The target is an anti-sigma factor from Pseudomonadota, or possibly one domain of it. The site is a largely helical surface where acidic side chains lie among aromatic, aliphatic and basic ones.

Target sequence: MSKNAIALEVSQDEALVLFEWLAELDSNNSGPADGSAEQKVLWKLEGQLERLLVEPLESDYQQLVEEARRNVLATS

The binder is a nanobody, with this starting sequence: QVQLQESGGGLVQPGGSLRLSCAASGSTRGIRIMGWYRQAPGKQREQVATIYRSGEADYADSVKGRFTISRDNAKNTVYLQMNSLKPEDTAVYYCNAVTYLPGGGGEESWGQGTQVTVSS

Predicted structure:
Amino acid sequence: MSKNAIALEVSQDEALVLFEWLAELDSNNSGPADGSAEQKVLWKLEGQLERLLVEPLESDYQQLVEEARRNVLATS
Amino acid sequence: QVQLQESGGGLVQPGGSLRLSCAASGSTRGIRIMGWYRQAPGKQREQVATIYRSGEADYADSVKGRFTISRDNAKNTVYLQMNSLKPEDTAVYYCNAVTYLPGGGGEESWGQGTQVTVSS
């Protein structure tokens, strides 16, 4: 099982955008169904973001997310 | 706002066990992370254990193998099973929750603490 792990790479900006979108899914009740395999996988990714990101606890978090969105959109 | 209430502290002899509970109430919708911290007199508050919605947990090295954190997502309650207690575990234990809401980022909430005393 664990020997088949896959690591994905995203930038700091991409991680912040993803993190904020996960919060929106919770708020809009549009995330995966309770008890689903998709929910279990998503919560595992969510936990990794929570371990790695410091910005969500900072007072300027909203500004950091908006900057991250702009940076992601500017990348081609 | 999230309110946290700890219970289960007390006086116990070395080698004994205690189980702490912490119930969250109020605006619990966005709670992502729950955990336990402790503070002994004259020392800084330190992380003991943290648990994510996935059930994955992180532990301080000093408690690995002796303490087990668990959570009940439906009840917004976190538990700390403390076995093989040592005098060094004597501290006030605080429950912590981190809530994430869209646009607002993370917000920490803390309980008032419960005393654990390990003494002969």

Residues are numbered sequentially along each chain, without an antibody numbering scheme. All structures and binding effects here are computed, and none has been checked by experiment. Each mutant is compared with the parent sequence, meaning the best design up to that point.

The first mutant, R29S, replaces a CDR1 arginine that hydrogen bonds to the backbone of target Asp26. In a word, the predicted effect is neutral. Ser29 makes no lasting contact, which suggests that the hydrogen bond is worth little in this setting. The parent sequence stays unchanged.

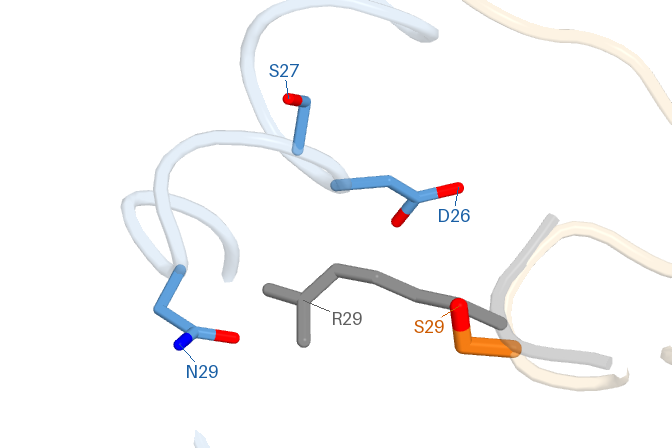
R29S is shown with the old side chain in gray, the new one in orange, and target Asp26, Ser27 and Asn29 in blue. Here and below, any dashes link polar atoms that lie close in one sampled model; only those that persist from model to model count as bonds in the text.

G103H adds a side chain in CDR3, where the glycine backbone hydrogen bonds to target Glu20. Against the parent sequence, the computed outcome is a wash. His103 keeps that bond and adds its own to Glu20, perhaps gaining only enough to repay the loss of bound water. It is not adopted.

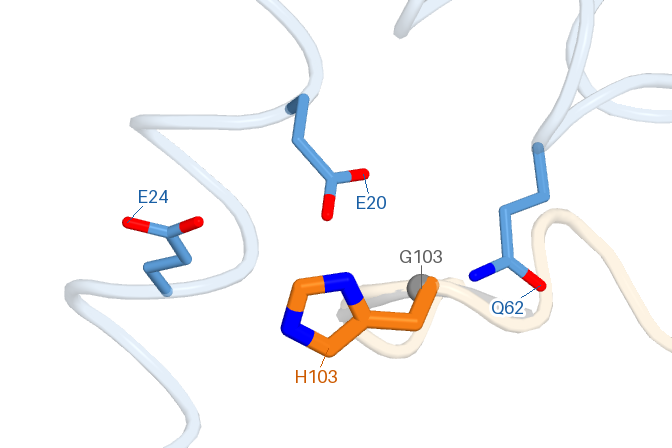
G103H is shown near target Glu20, Glu24 and Gln62.

R29A again removes the arginine that reaches the backbone of target Asp26. Swap in alanine and the nanobody is predicted to bind much like the parent sequence. Ala29, like serine, finds no stable partner, so the arginine appears dispensable here, though it stays in place.

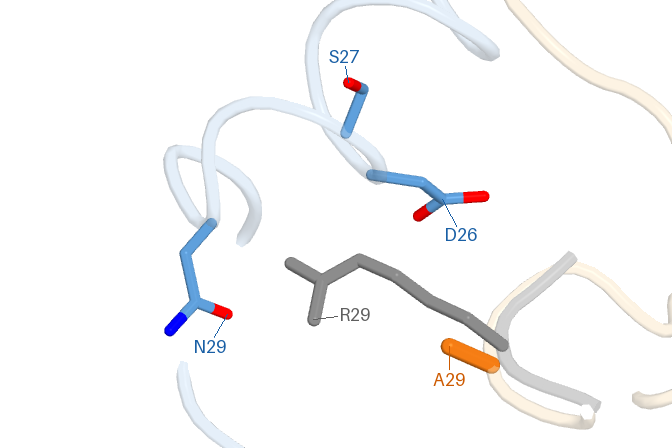
R29A is shown beside target Asp26, Ser27 and Asn29.

R32T+G105D alters two loops. In CDR1, Arg32 forms salt bridges with target Asp26, Glu46 and Glu50, while Gly105 in CDR3 grazes target Pro56 and Tyr61. If both replacements are made, binding is expected to be poorer. Thr32 lies against target Glu46 and hydrogen bonds to Glu50, Asp105 meets target Ser59, and binder Tyr100 gains contact with target Leu57. The lost salt bridges may outweigh these additions, but the aspartate could also be responsible.

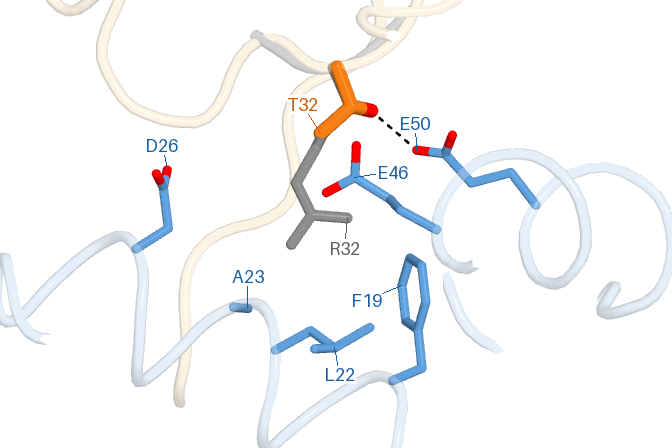
R32T is shown among target Phe19, Asp26, Glu46 and Glu50.

R32W+G103R replaces the same salt-bridging arginine, along with the glycine whose backbone bonds to target Glu20. With this pair, the nanobody is predicted to bind more avidly, and the mutant becomes the parent sequence. Trp32 rests against target Phe19, Leu22, Glu46 and Glu50 and hydrogen bonds to Asp26. Arg103 keeps the backbone bond and reaches target Gln62.

Elsewhere, binder Arg29 now touches target Asn29, binder Tyr52 hydrogen bonds to target Glu50, and framework Asn73 meets target Trp43. An indole plausibly suits this mixed patch because it covers nonpolar surface while donating a hydrogen bond, although neither replacement can be credited alone.

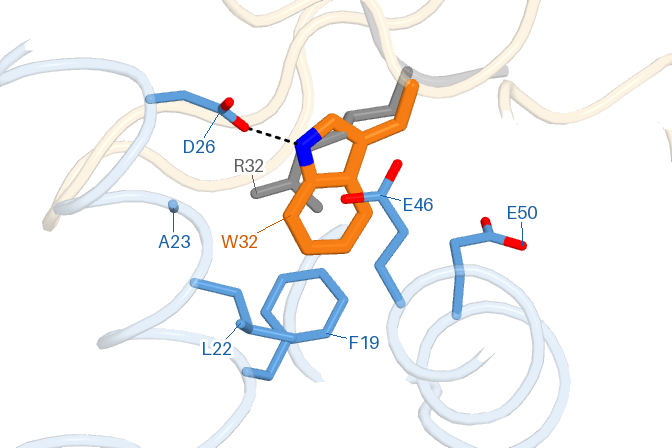
R32W is shown among target Phe19, Leu22, Asp26, Glu46 and Glu50.

G104I replaces a CDR3 glycine that only brushes target Tyr61. The one-word summary of the prediction is better, and Ile104 joins the parent sequence. The isoleucine also makes only glancing contact with Tyr61, so the contacts do not explain the gain. A branched residue might restrict the loop's motion.

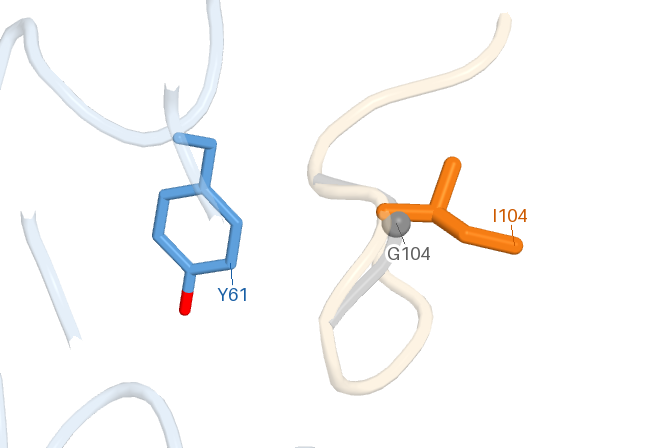
G104I is shown next to target Tyr61.

R53G+I104F changes that isoleucine at the edge of target Tyr61 and removes CDR2 Arg53, which pairs with target Asp26 and Glu46 and leans on Trp43. Relative to the parent sequence, the predicted result is a large loss. No reliable binding arrangement emerges. Losing the arginine's charge pairing is a plausible cause, though the phenylalanine may contribute.

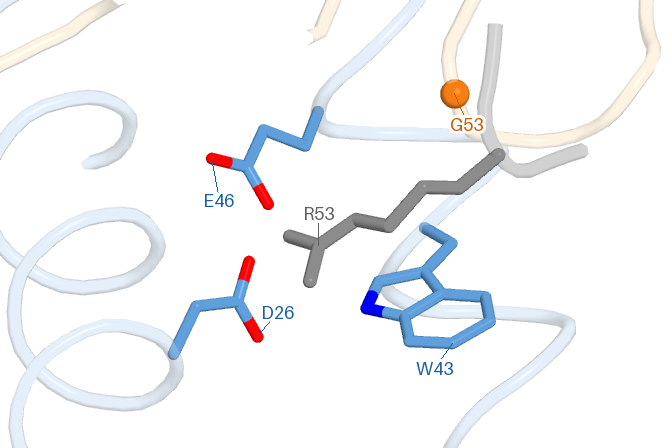
R53G is shown with target Asp26, Trp43 and Glu46.

S54G strips the side chain from a CDR2 serine that sits against target Trp43 and Lys44. Put glycine here and the nanobody ends up a weaker binder in the model. Gly54 scarcely reaches Trp43, and binder Tyr100 loses contact with target Leu57. The serine probably supplies a close fit and may also steady its loop.

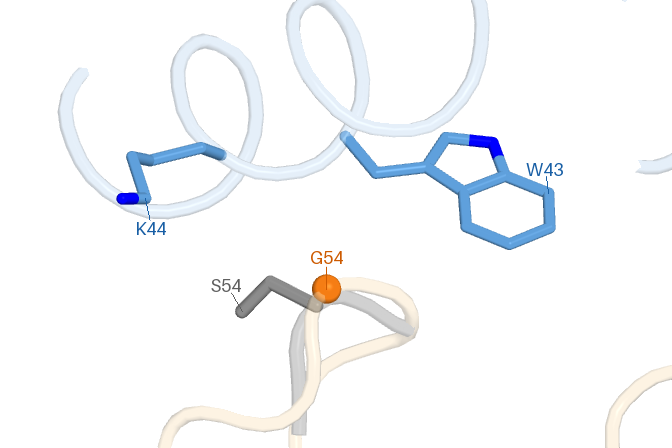
S54G is shown beside target Trp43 and Lys44.

W32Y+D58Q changes both CDR1 and CDR2. In the parent sequence, Trp32 contacts target Phe19, Leu22, Ala23, Glu46 and Glu50 and bonds to Asp26, while binder Asp58 forms a salt bridge with target Arg51. Once these replacements are made, predicted binding is poorer. Tyr32 retains only target Phe19 and Glu46, and Gln58 hardly meets Arg51. The smaller ring, the missing charge or both could account for the decline.

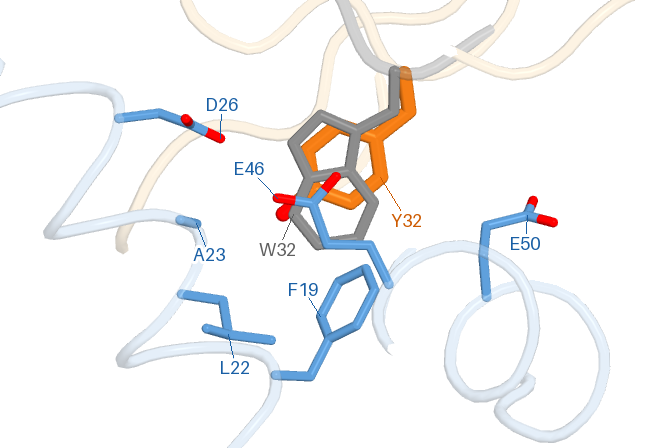
W32Y is shown among target Phe19, Leu22, Ala23, Asp26, Glu46 and Glu50.

R29S returns in the current parent sequence, where Arg29 hydrogen bonds to the backbones of target Asp26 and Ser27 and lies against Asp26 and Asn29. With serine, the model suggests, the nanobody may well bind less avidly. Ser29 only skims Asp26. The same replacement is neutral in the starting design, probably because the arginine has less contact to lose there. A neutral result therefore need not carry over once other positions change.

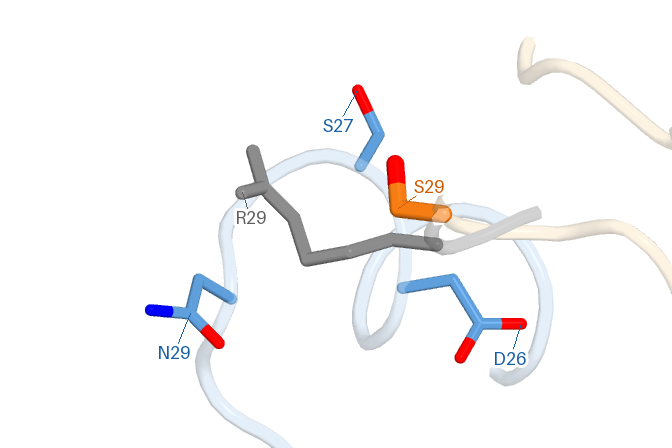
R29S is shown with target Asp26, Ser27 and Asn29.

R29H+Y100S replaces that backbone-binding arginine together with CDR3 Tyr100, which contacts target Phe19, Glu50, Pro56 and Leu57 and hydrogen bonds to Glu50. In brief, the prediction is far worse. The mutant has no dependable placement on the target. Serine is probably too small to cover the surface under the tyrosine ring, although the histidine may add to the loss.

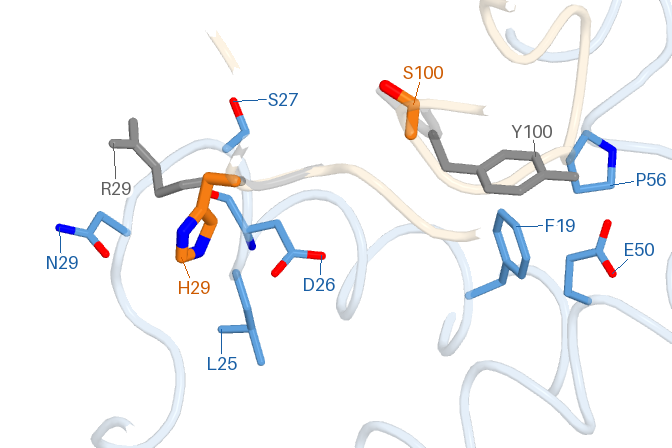
R29H+Y100S is laid onto the earlier design's pose, near target Phe19, Asp26, Ser27, Asn29, Glu50 and Pro56.

R29T+S54Y exchanges the arginine beside target Asp26, Ser27 and Asn29 and the serine against target Trp43 and Lys44. With the parent sequence as the reference, the computed outcome is a heavy loss. Thr29 has no persistent contact, while Tyr54 touches target Trp43, Lys44 and Gly47. Losing the arginine likely matters, and the bulky tyrosine may fit poorly despite its wider reach.

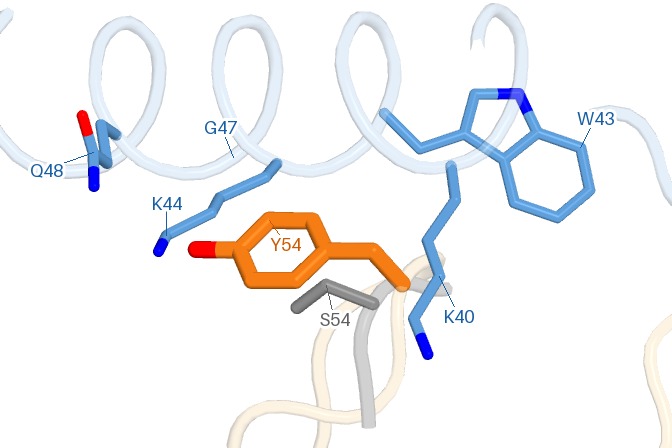
S54Y is shown among target Lys40, Trp43, Lys44, Gly47 and Gln48.

Y52H+R53M changes adjacent CDR2 residues. Tyr52 lies along target Gly47, Glu50 and Arg51 and bonds to Glu50, while Arg53 pairs with target Asp26 and Glu46 and touches Trp43. Swap both and the nanobody comes out a much weaker predicted binder. His52 shifts to target Trp43, Glu46 and Gly47, bonding to the Gly47 backbone, and Met53 keeps only Trp43. Methionine can mimic arginine's nonpolar stem but lacks its charge, which may explain part of the drop.

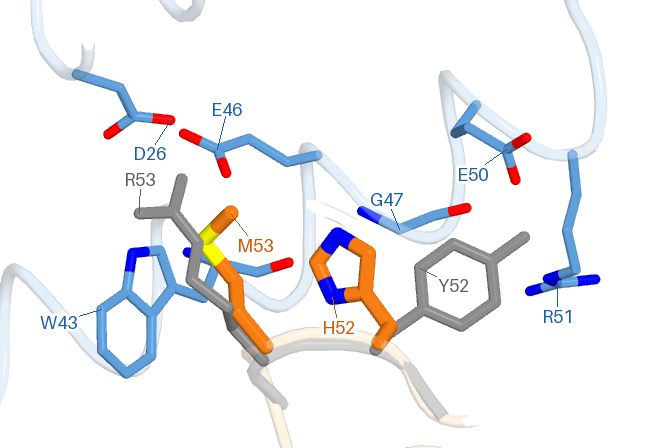
Y52H+R53M is shown with target Asp26, Trp43, Glu46, Gly47, Glu50 and Arg51.

R29H+Y52H puts histidine in place of both the arginine near target Asp26, Ser27 and Asn29 and the tyrosine over target Gly47, Glu50 and Arg51. If this pair is introduced, binding is expected to weaken. His29 makes only marginal contact, and His52 again shifts toward target Trp43, bonding to Glu46 and the Gly47 backbone. The loss is milder than with Y52H+R53M, consistent with an important role for binder Arg53, though neither mutant isolates a single position.

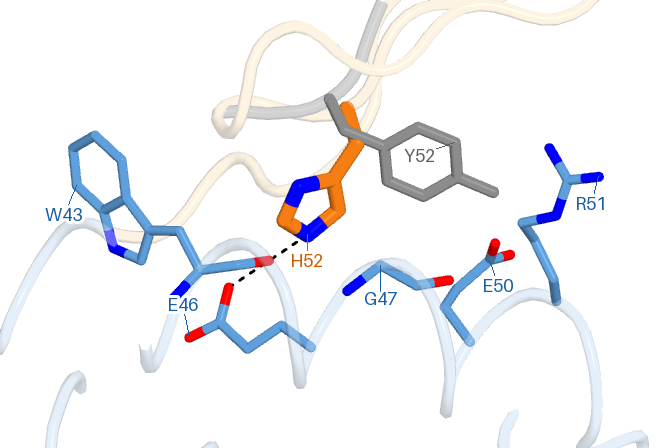
Y52H is shown among target Trp43, Glu46, Gly47, Glu50 and Arg51.

P102R+R103A moves a positive charge one step along CDR3. Pro102 rests on target Ala23, Glu24 and Ser27, and Arg103 touches target Gln62 while its backbone bonds to Glu20. With these replacements, the modeled nanobody binds less tightly. Arg102 forms a salt bridge with target Glu24 and a backbone hydrogen bond to Ser27, but loses Ala23. Ala103 preserves the contacts at its position. Proline's fit and rigidity may be worth more than the new salt bridge, though a cost from the alanine cannot be excluded.

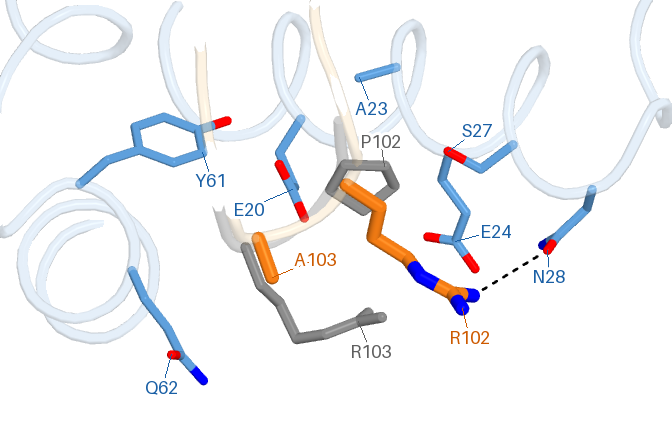
P102R+R103A is shown near target Glu20, Ala23, Glu24, Ser27 and Gln62.

Y100T changes only the tyrosine that spans target Phe19, Glu50, Pro56 and Leu57. Summed up, predicted binding is much worse. No trustworthy complex is obtained, as with the mutant carrying serine here. This replacement isolates the position, and suggests that a small hydroxyl-bearing residue cannot stand in for the ring's reach and surface.

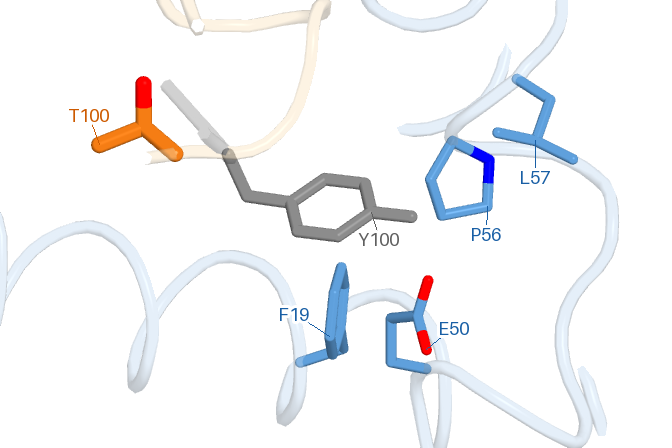
Y100T is shown among target Phe19, Glu50, Pro56 and Leu57.

Y52K+G105I replaces the tyrosine lying on target Gly47, Glu50 and Arg51 and the glycine that skirts target Pro56 and Tyr61. Set against the parent sequence, the predicted outcome is a severe loss. The placement is too uncertain for new contacts to be read. Lysine lacks the flat ring and could be repelled by target Arg51, while isoleucine could distort CDR3.

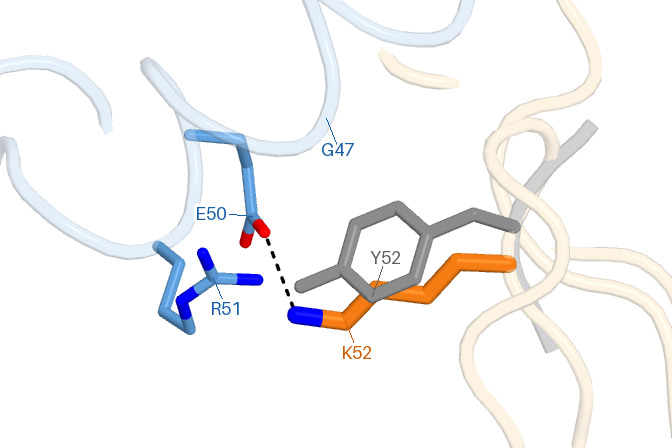
Y52K is shown beside target Gly47, Glu50 and Arg51.

The best design overall carries R32W+G103R+G104I. It is predicted to bind better than the starting nanobody, and its interface is modeled with confidence.

Final sequence: QVQLQESGGGLVQPGGSLRLSCAASGSTRGIWIMGWYRQAPGKQREQVATIYRSGEADYADSVKGRFTISRDNAKNTVYLQMNSLKPEDTAVYYCNAVTYLPRIGGEESWGQGTQVTVSS

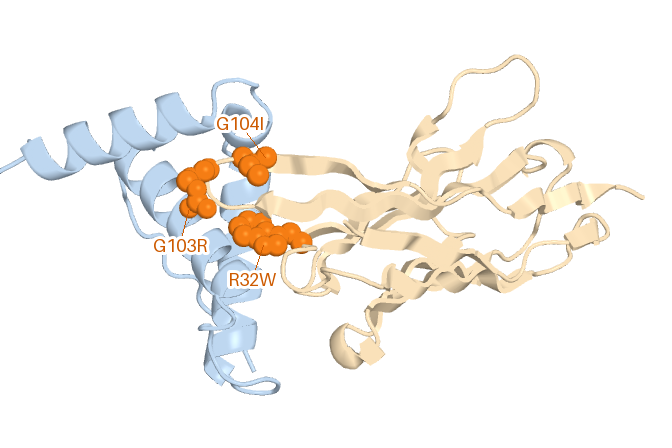
The final complex is shown with the target in pale blue, the binder in pale orange, and the side chains of R32W+G103R+G104I as orange spheres.

The predictions favor a binder that lays aromatic side chains around target Glu50 and pairs charges nearby. Binder Tyr100, over target Phe19, Pro56 and Leu57, has the clearest individual support. Paired replacements also point to tryptophan at binder position 32, tyrosine at 52, proline at 102, and arginine at 53 to meet target Asp26 and Glu46. Binder Glu56 and Asp58 complement target Arg51, although neither is tested alone.

Around this core, the models prefer a binder with Arg29 against the target backbone, a compact serine at 54, and isoleucine over glycine at 104. Binder Arg103 is carried forward with its own contribution unresolved, and its backbone and that of Gly106 bond to target Glu20 and Pro56, respectively. The predictions argue against shrinking the aromatic residues, removing the paired charges, or assuming that an added contact makes up for a lost fit.